How does a small protein grip a surface that is partly oily, partly charged and partly bare backbone? Our target, immunity protein 27 of a bacterial polymorphic toxin system, poses this problem. Its aromatic side chains invite close packing, while its charged groups and glycine-rich loop need polar partners if they are to give up water.

The target sequence: MKLKSEETKLIGNWIFDNEKIITDPVSERINYLIKNYLIKIKTDESGWDILYQDIEDKRYWELIFSQSNLQGGGPPSLLSIDETIAKKKYNILNK

Our starting design, an 85-residue minibinder: GILIREYENIEEGTFEADIRISKEEEELVDEVEDLLRNFARNSDLVKVYSGEMDLADEVVVMFVLIVKDEELFDEIIEEVEELDN

This is the structural model for those sequences.
């Protein structure tokens, strides 16, 4: 359930059925992790991207919504990023 | 508040956007959904899909808009943006 040390990215996808967005299993795992395991740090200036941190190994993860190459839309992706990049992109200060 | 992200075309002549609204803005969500569904009902070039996403500290309503006509797409986006005012 929690993130493994060798995992660096989870790429979710959406399926469109009638008028509804249907999430795939990876998207559901991403949602579980951000609700129950990862700690939200900050949203970027655009309001779209969100930085989280794993409480056990202290790795930073960002939630982004990249255009899908399956059916469309911007399903969630959870990507591990370096602390230096996280601090720059999300403007993190020691406060 | 309405967040809109337009995507580059994967397929020529197809225009896509994601529209995100906090579920707490119930009236705005209803207004945007009614607007989008009306366009989809009146044109086969317009498809609208909806869902919710729980971001832990808030729940958002997502709409995926796919339109096979640039002028119509731009019109829809402009009308959605006007609802946020």
């Amino acid at each position: 359930m929690k993130l493994k040390s060798e995992e660096t990215k989870l790429i979710g996808n959406w399926i469109f059925d009638n008028e509804k967005i249907i999430t795939d299993p990876v998207s559901e795992r991403i949602n579980y992790l951000i609700k129950n395991y990862l700690i939200k740090i900050k949203t970027d200036e655009s309001g779209w991207d969100i930085l989280y941190q794993d409480i056990e190994d202290k790795r930073y993860w960002e939630l982004i919504f990249s255009q899908s190459n399956l059916q469309g839309g911007g399903p969630p992706s959870l990507l591990s990023i370096d602390e230096t990049i996280a601090k720059k992109k999300y403007n993190i200060l020691n406060k | 508040g309405i967040l809109i992200r337009e995507y580059e075309n994967i397929e020529e002549g197809t225009f896509e956007a994601d529209i995100r609204i906090s579920k707490e803005e119930e009236e705005l969500v209803d207004e945007v959904e009614d607007l989008l569904r009306n366009f989809a009902r009146n044109s086969d070039l317009v498809k609208v899909y909806s869902g919710e996403m729980d971001l832990a500290d808030e729940v958002v309503v997502m709409f995926v808009l796919i339109v096979k006509d640039e002028e119509l797409f731009d019109e829809i986006i402009e009308e959605v943006e006007e609802l946020d005012n």

All structures and binding changes here come from computation, with nothing measured. Each step makes one mutation in the template, meaning the best design so far.

## Step 1: Position 20

Does R to L at position 20 bring about stronger binding than the template's?

Prediction: No, binding weakens greatly.

On the binder's second strand, R20 lies against the target's W48 and F65. Leucine keeps only W48. It is shorter, branched and uncharged, so perhaps this spot wants a flexible chain with a positive tip, a good partner for aromatic rings. Arginine stays.

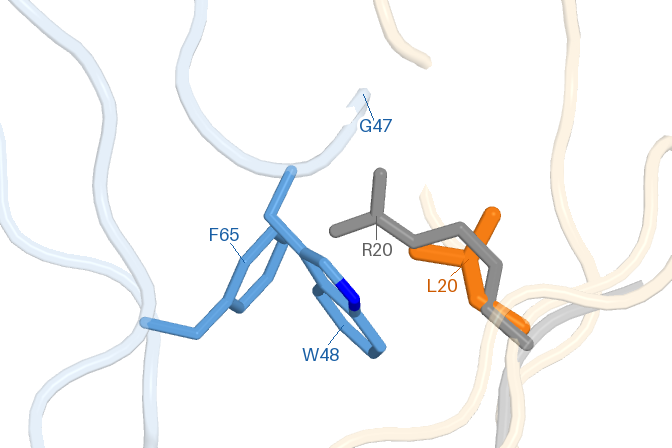
R to L at position 20 beside target G47, W48 and F65, with the old side chain gray, the new one orange and target residues blue. These views use one predicted model apiece and draw its polar contacts as dashes; the text goes by what most predictions agree on, which may be fewer bonds.

## Step 2: Position 49

Does Y to L at position 49 make this binder stickier?

Prediction: No, far less sticky.

The binder's Y49, on the third strand, rests on target F16 and E19. Leucine touches both and adds I21, but binder D18 and R37 lose hydrogen bonds to the target's backbone. The flat ring may seat this strand in a way leucine cannot, and the template keeps it.

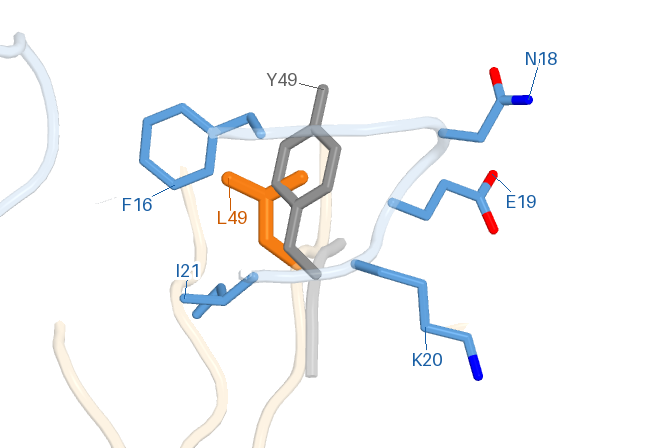
Y to L at position 49, with target F16, E19 and I21.

## Step 3: Position 53

Would we anticipate that M to A at position 53 leaves the binder holding the target less well?

Prediction: Yes, weaker binding is anticipated.

Methionine reaches from the third strand to the target's F65, whereas alanine makes no lasting contact. Binder M62 also leaves target W48. Shortening the side chain probably opens a gap in a hydrophobic cluster, so M53 remains.

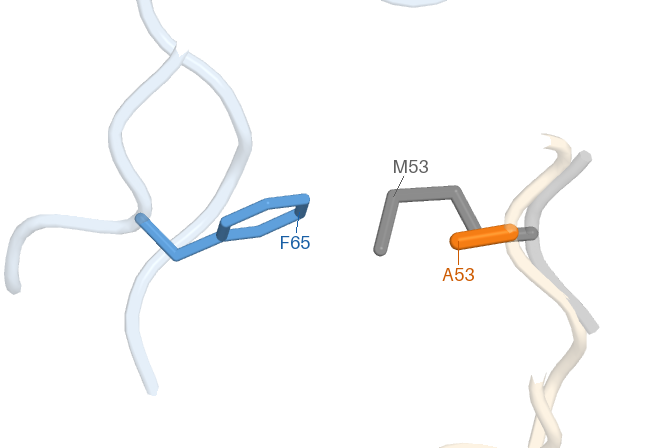
M to A at position 53, with target F65.

## Step 4: Position 16

Might E to F at position 16 be expected to give poorer binding?

Prediction: No; binding should be similar.

This second-strand glutamate hydrogen-bonds to target Q67 and the backbone of G73. Phenylalanine instead leans on target N69, Q71 and G72, and elsewhere binder R5 loses its salt bridge. New packing seems to offset lost polar bonds. With no gain, the template is unchanged.

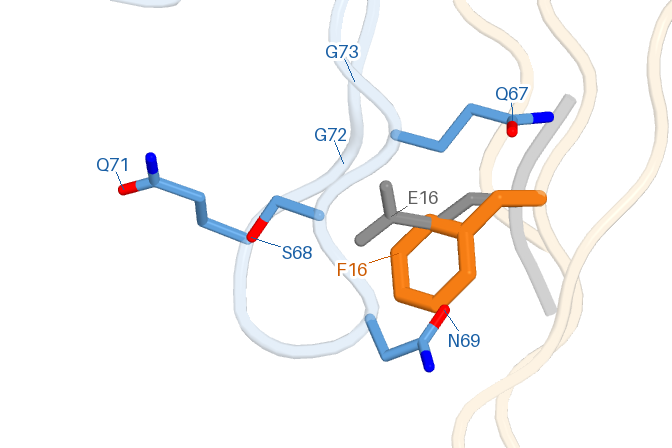
E to F at position 16, with target Q67, N69 and Q71 to G73.

## Step 5: Position 3

How does L to H at position 3 rate as a change to binding?

Prediction: Neutral, most likely.

On the first strand, binder L3 covers target G47 and W48. Histidine gives up G47 but still meets W48, which suggests that a modest, more polar ring can do much the same job. We keep leucine.

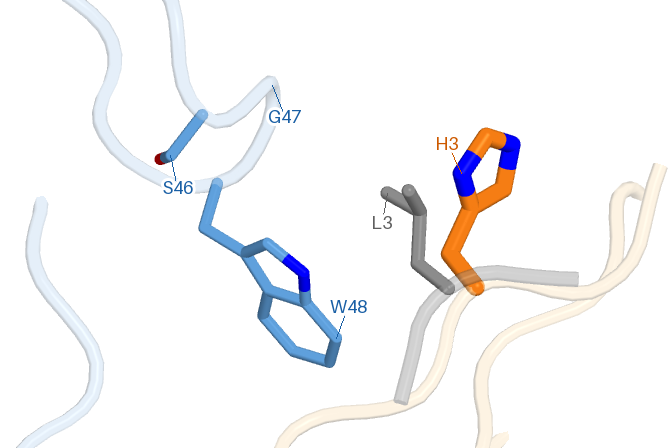
L to H at position 3, with target G47 and W48.

## Step 6: Position 5

Does R to K at position 5 damage binding?

Prediction: It doesn't; binding improves.

The first strand's R5 lies on target W48, hydrogen-bonds to the backbone of F65 and forms a salt bridge with D49. Lysine preserves the W48 and F65 contacts without the bridge, and binder Y7 loses a hydrogen bond. Those losses do not explain a gain, though the slimmer tip may fit more easily. K5 enters the template.

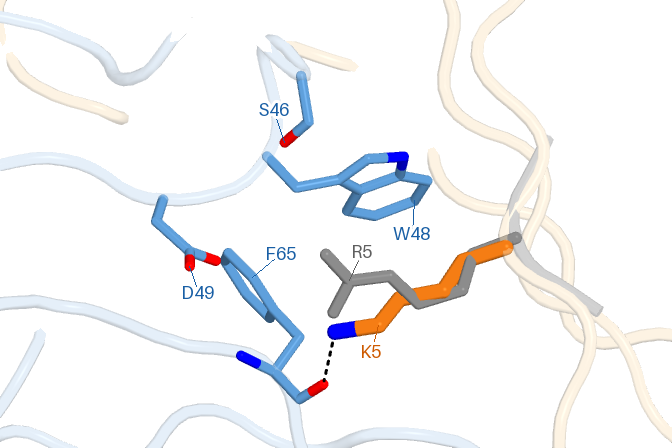
R to K at position 5, with target W48, D49 and F65.

## Step 7: Position 49 again

With K5 in place, does Y to L at position 49 strengthen binding?

Prediction: No, binding weakens sharply.

Tyrosine here touches target F16, N18 and E19; leucine misses N18. As in step 2, binder R37 loses its hydrogen bond to the backbone of target E19. The repetition supports the inference that tyrosine helps organize this edge of the interface. Y49 stays.

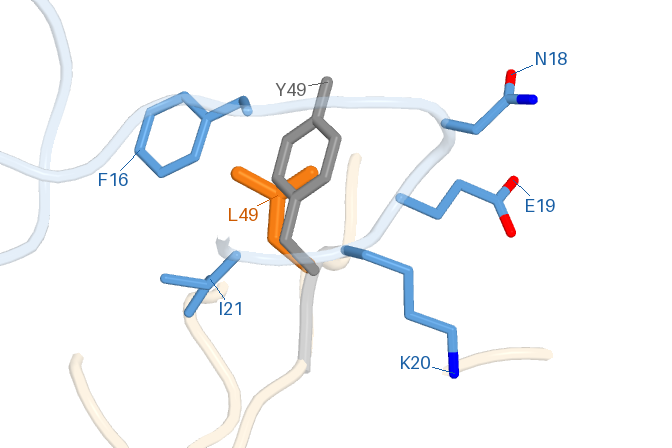
Y to L at position 49, with target F16, N18 and E19.

## Step 8: Position 55

Does L to G at position 55 make the binder stickier?

Prediction: No, much less sticky.

From the loop after the third strand, binder L55 sits against target I50. Glycine only grazes target I34 and K35, and binder D57 stops packing against target K40. Removing the side chain probably costs a hydrophobic anchor and loosens the loop. We retain leucine.

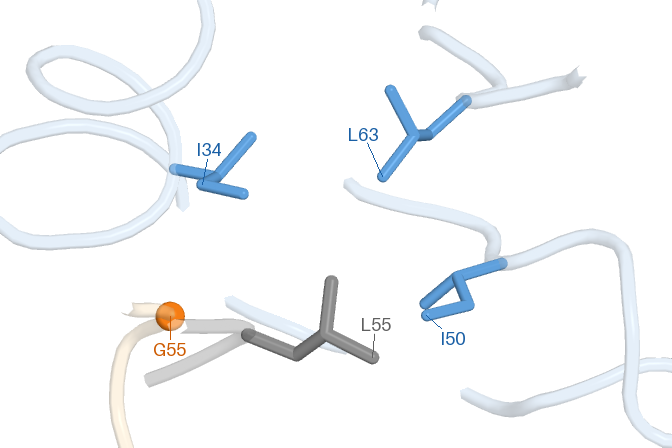
L to G at position 55, with target I34, I50 and L63.

## Step 9: Position 51

Would we anticipate weaker binding from G to A at position 51?

Prediction: Yes, much weaker binding is anticipated.

The third strand's G51 scarcely reaches target I21, while alanine presses against it. Why might added contact hurt? Next door, binder S50 pairs backbone to backbone with target E19 and I21, and even a methyl group may crowd so close an approach. Binder R37 and M53 both lose contacts, consistent with a shift. Glycine stays.

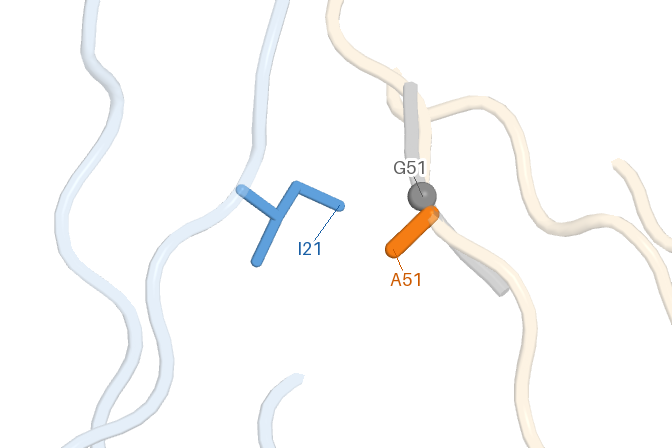
G to A at position 51, with target I21.

## Step 10: Position 62

Might M to I at position 62 be expected to bind more poorly?

Prediction: Yes, poorer binding is expected.

Methionine extends from the fourth strand to target W48. Isoleucine contacts target W14 and I21 instead. Both are hydrophobic, so shape probably matters: an unbranched chain can bend toward a ring that a shorter, branched one misses. The template keeps M62.

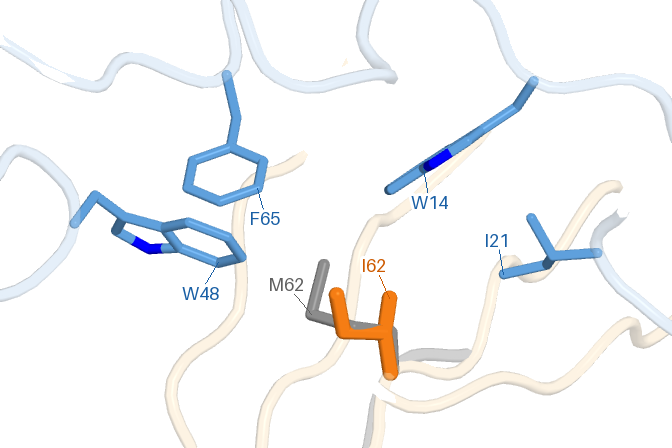
M to I at position 62, with target W14, I21 and W48.

## Step 11: Position 3 again

How does L to Y at position 3 rate for binding?

Prediction: Very harmful, most likely.

Tyrosine touches target G47 and W48 just as leucine does, so its own contacts leave the result unexplained. Farther off, contacts rearrange along the target's glycine-rich loop. Since histidine is tolerated, the larger ring may be nudging the binder out of place. L3 remains.

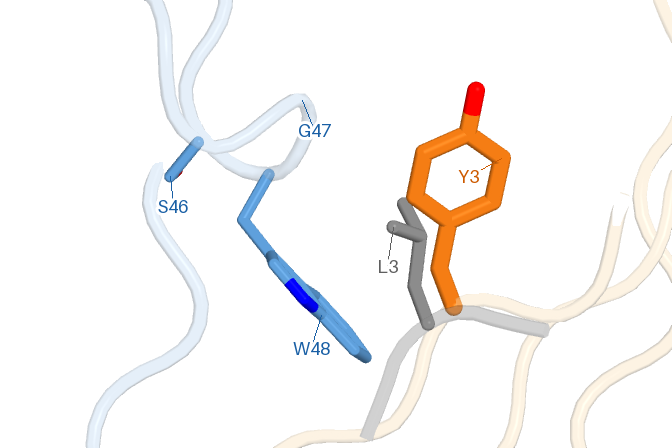
L to Y at position 3, with target G47 and W48.

## Step 12: Position 20 again

Does R to K at position 20 damage binding?

Prediction: It doesn't; binding improves.

In this template, R20 hydrogen-bonds to the backbone of target G47 and lies against W48 and F65. Lysine keeps G47 and W48 but releases F65, which binder Y7 now engages along with target S66.

Leucine also gives up F65 in step 1, so that loss alone is unlikely to explain its cost. What lysine and arginine share is a long chain with a charged, hydrogen-bonding tip, and that is probably what this position needs. K20 joins the template.

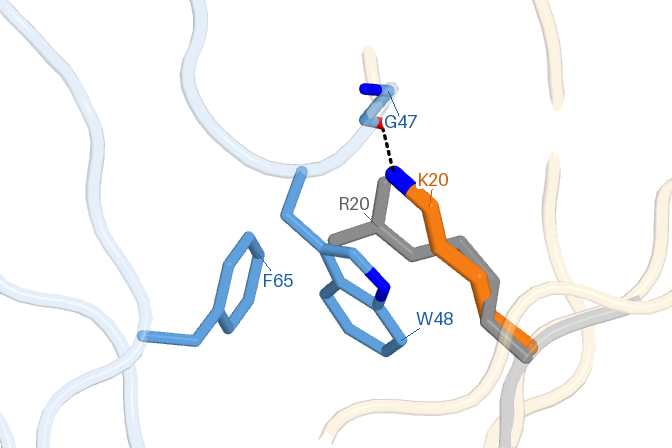
R to K at position 20, with target G47, W48 and F65.

## Step 13: Position 4

Does I to V at position 4 bring about stronger binding?

Prediction: No; binding roughly matches the template's.

Either residue on this first strand merely brushes target W48, and no other contact changes. Valine preserves isoleucine's branched, strand-friendly character, which plausibly makes the swap harmless. We carry on with I4.

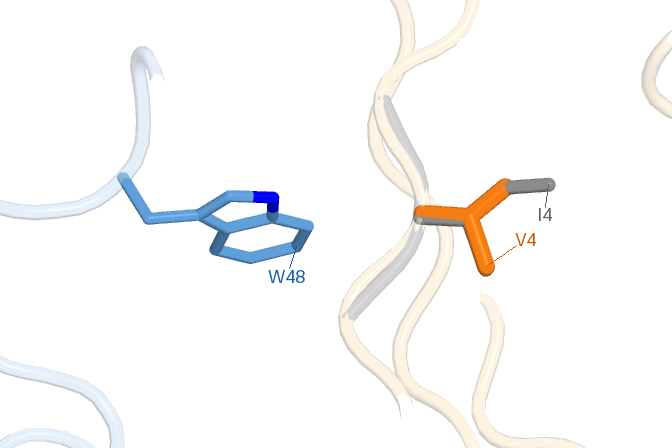
I to V at position 4, with target W48.

## Step 14: Position 19

Does I to S at position 19 make the binder stickier?

Prediction: No, far less sticky.

Isoleucine and serine both make only glancing contact with target W48, yet binder Y7 comes away from target F65, S66 and G74. Side chains alternate faces along a strand, so I19, between the target-facing D18 and K20, probably supports the binder's own core. A small polar residue could weaken that support. I19 stays.

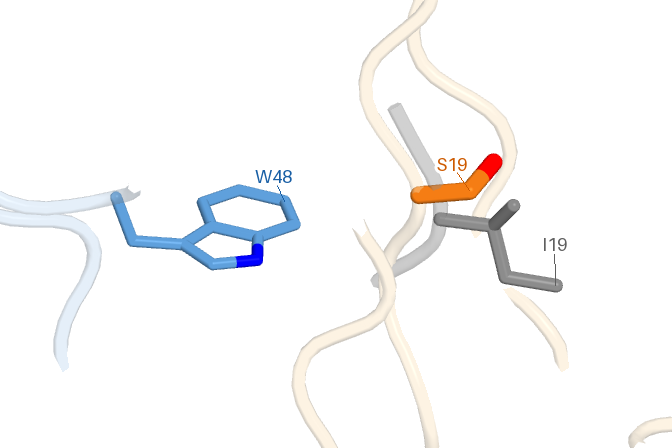
I to S at position 19, with target W48.

## Step 15: Position 7

Would we anticipate weaker binding from Y to W at position 7?

Prediction: No; we would anticipate better binding.

The first strand's Y7 hydrogen-bonds to the backbone of target F65 and lies across F65, S66, Q67 and G74. Tryptophan forgoes the hydrogen bond but extends the coverage to G73, while binder D18 settles against target G74. Glycines leave their backbone exposed, and a broad, flat ring probably suits such a surface. W7 goes into the template.

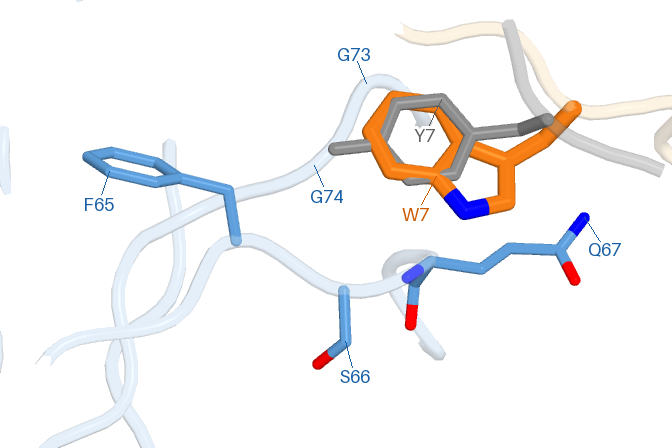
Y to W at position 7, with target F65 to Q67, G73 and G74.

## Step 16: Position 8

Might E to P at position 8 be expected to give poorer binding?

Prediction: Yes, far poorer binding is expected.

Binder E8 hydrogen-bonds to target Q67 through its own backbone. Proline loses that bond and hardly touches Q67. It has no amide hydrogen to donate and restricts the backbone's shape, either of which could disrupt the first strand here. We keep E8.

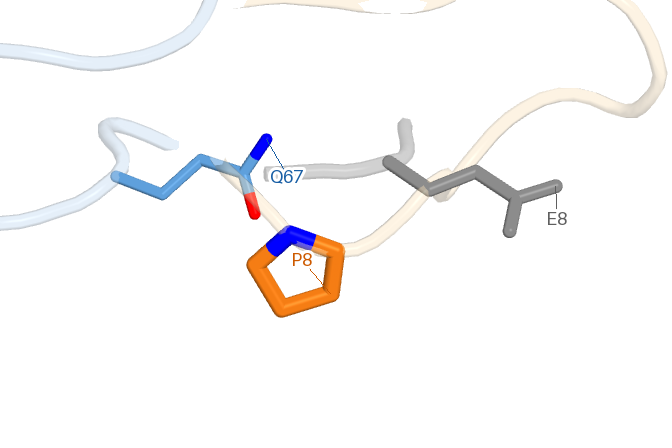
E to P at position 8, with target Q67.

## Step 17: Position 64

How does V to F at position 64 rate for binding?

Prediction: Strongly harmful, most likely.

On the fourth strand, valine nestles among target W14, F16 and I21. Phenylalanine leaves I21 and reaches G72 and G73. Meanwhile, binder W7 loses target F65 and S66, and E8 loses its hydrogen bond. The ring seems too big and may lever the first strand away. V64 remains.

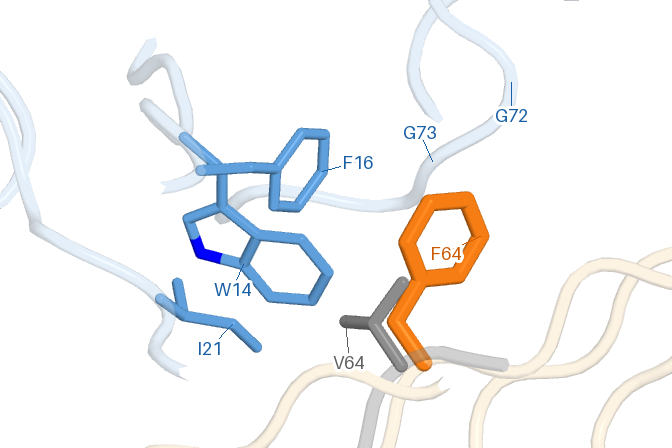
V to F at position 64, with target W14, F16, I21, G72 and G73.

## Step 18: Position 58

Does E to F at position 58 damage binding?

Prediction: It does; binding suffers badly.

In this binder loop, both residues barely reach target K40, so direct contacts explain little. Losing a negative charge near that lysine may matter, as may exposing an oily ring. Binder W7 also loses much of its packing, hinting at a wider shift. Glutamate stays.

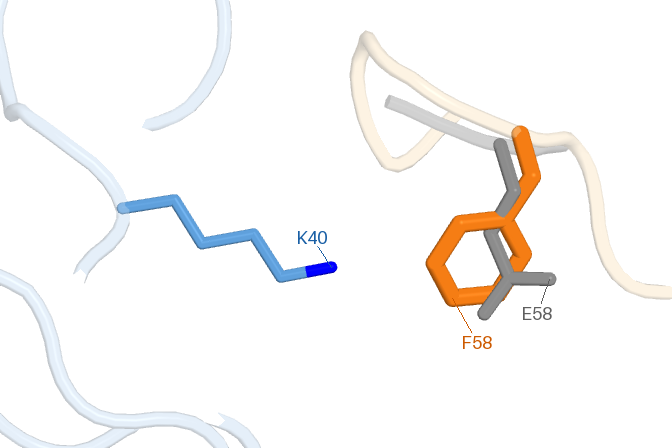
E to F at position 58, with target K40.

## Step 19: Position 18

Does D to S at position 18 bring about stronger binding?

Prediction: No, binding weakens greatly.

The second strand's D18 touches target W14, W48 and G74 and hydrogen-bonds to the G74 backbone. Serine retains W48 but bonds to G73 instead, leaving W14 and G74. Aspartate's reach and carboxylate probably fit this gap better than a short hydroxyl does. D18 is retained.

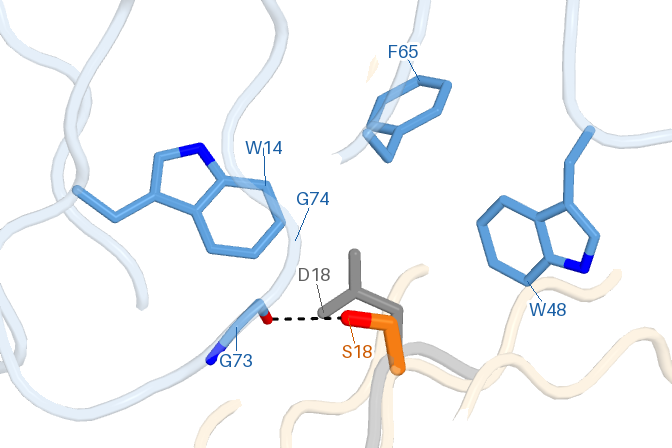
D to S at position 18, with target W14, W48, G73 and G74.

## What the target wants

The best design comes from step 15 and carries R to K at positions 5 and 20 and Y to W at position 7. It is predicted to bind far better than the start, with a confidently modelled interface.

Its sequence: GILIKEWENIEEGTFEADIKISKEEEELVDEVEDLLRNFARNSDLVKVYSGEMDLADEVVVMFVLIVKDEELFDEIIEEVEELDN

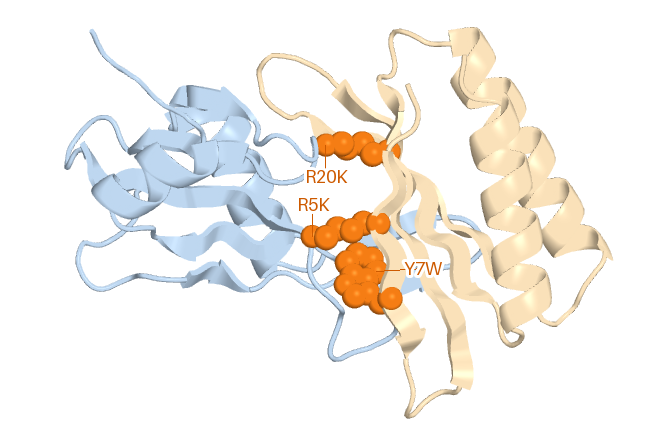
The final complex, with the target pale blue, the binder pale orange and side chains that differ from the start as orange spheres.

The predictions favor lysines at binder positions 5 and 20, lying against target W48 and bonding to nearby backbone, and a broad aromatic at 7 over the glycine-rich loop. They favor aspartate at 18, tyrosine at 49, flexible methionines at 53 and 62, leucine at 55 and compact valine at 64. The model also shows backbone hydrogen bonds from binder E8 and S50, and salt bridges from R37, D54 and D57 to target E19, K35 and K40, although of these only E8 is tested.

Positions 4 and 16 tolerate the swaps tried, and position 3 accepts histidine. The predictions argue against large rings at 3, 58 and 64, proline at 8, even a methyl group at 51, and leucine at 20 or 49. They also argue against trimming the hydrophobic side chains at 19, 53 and 55, even where, as at 19, the residue hardly meets the target.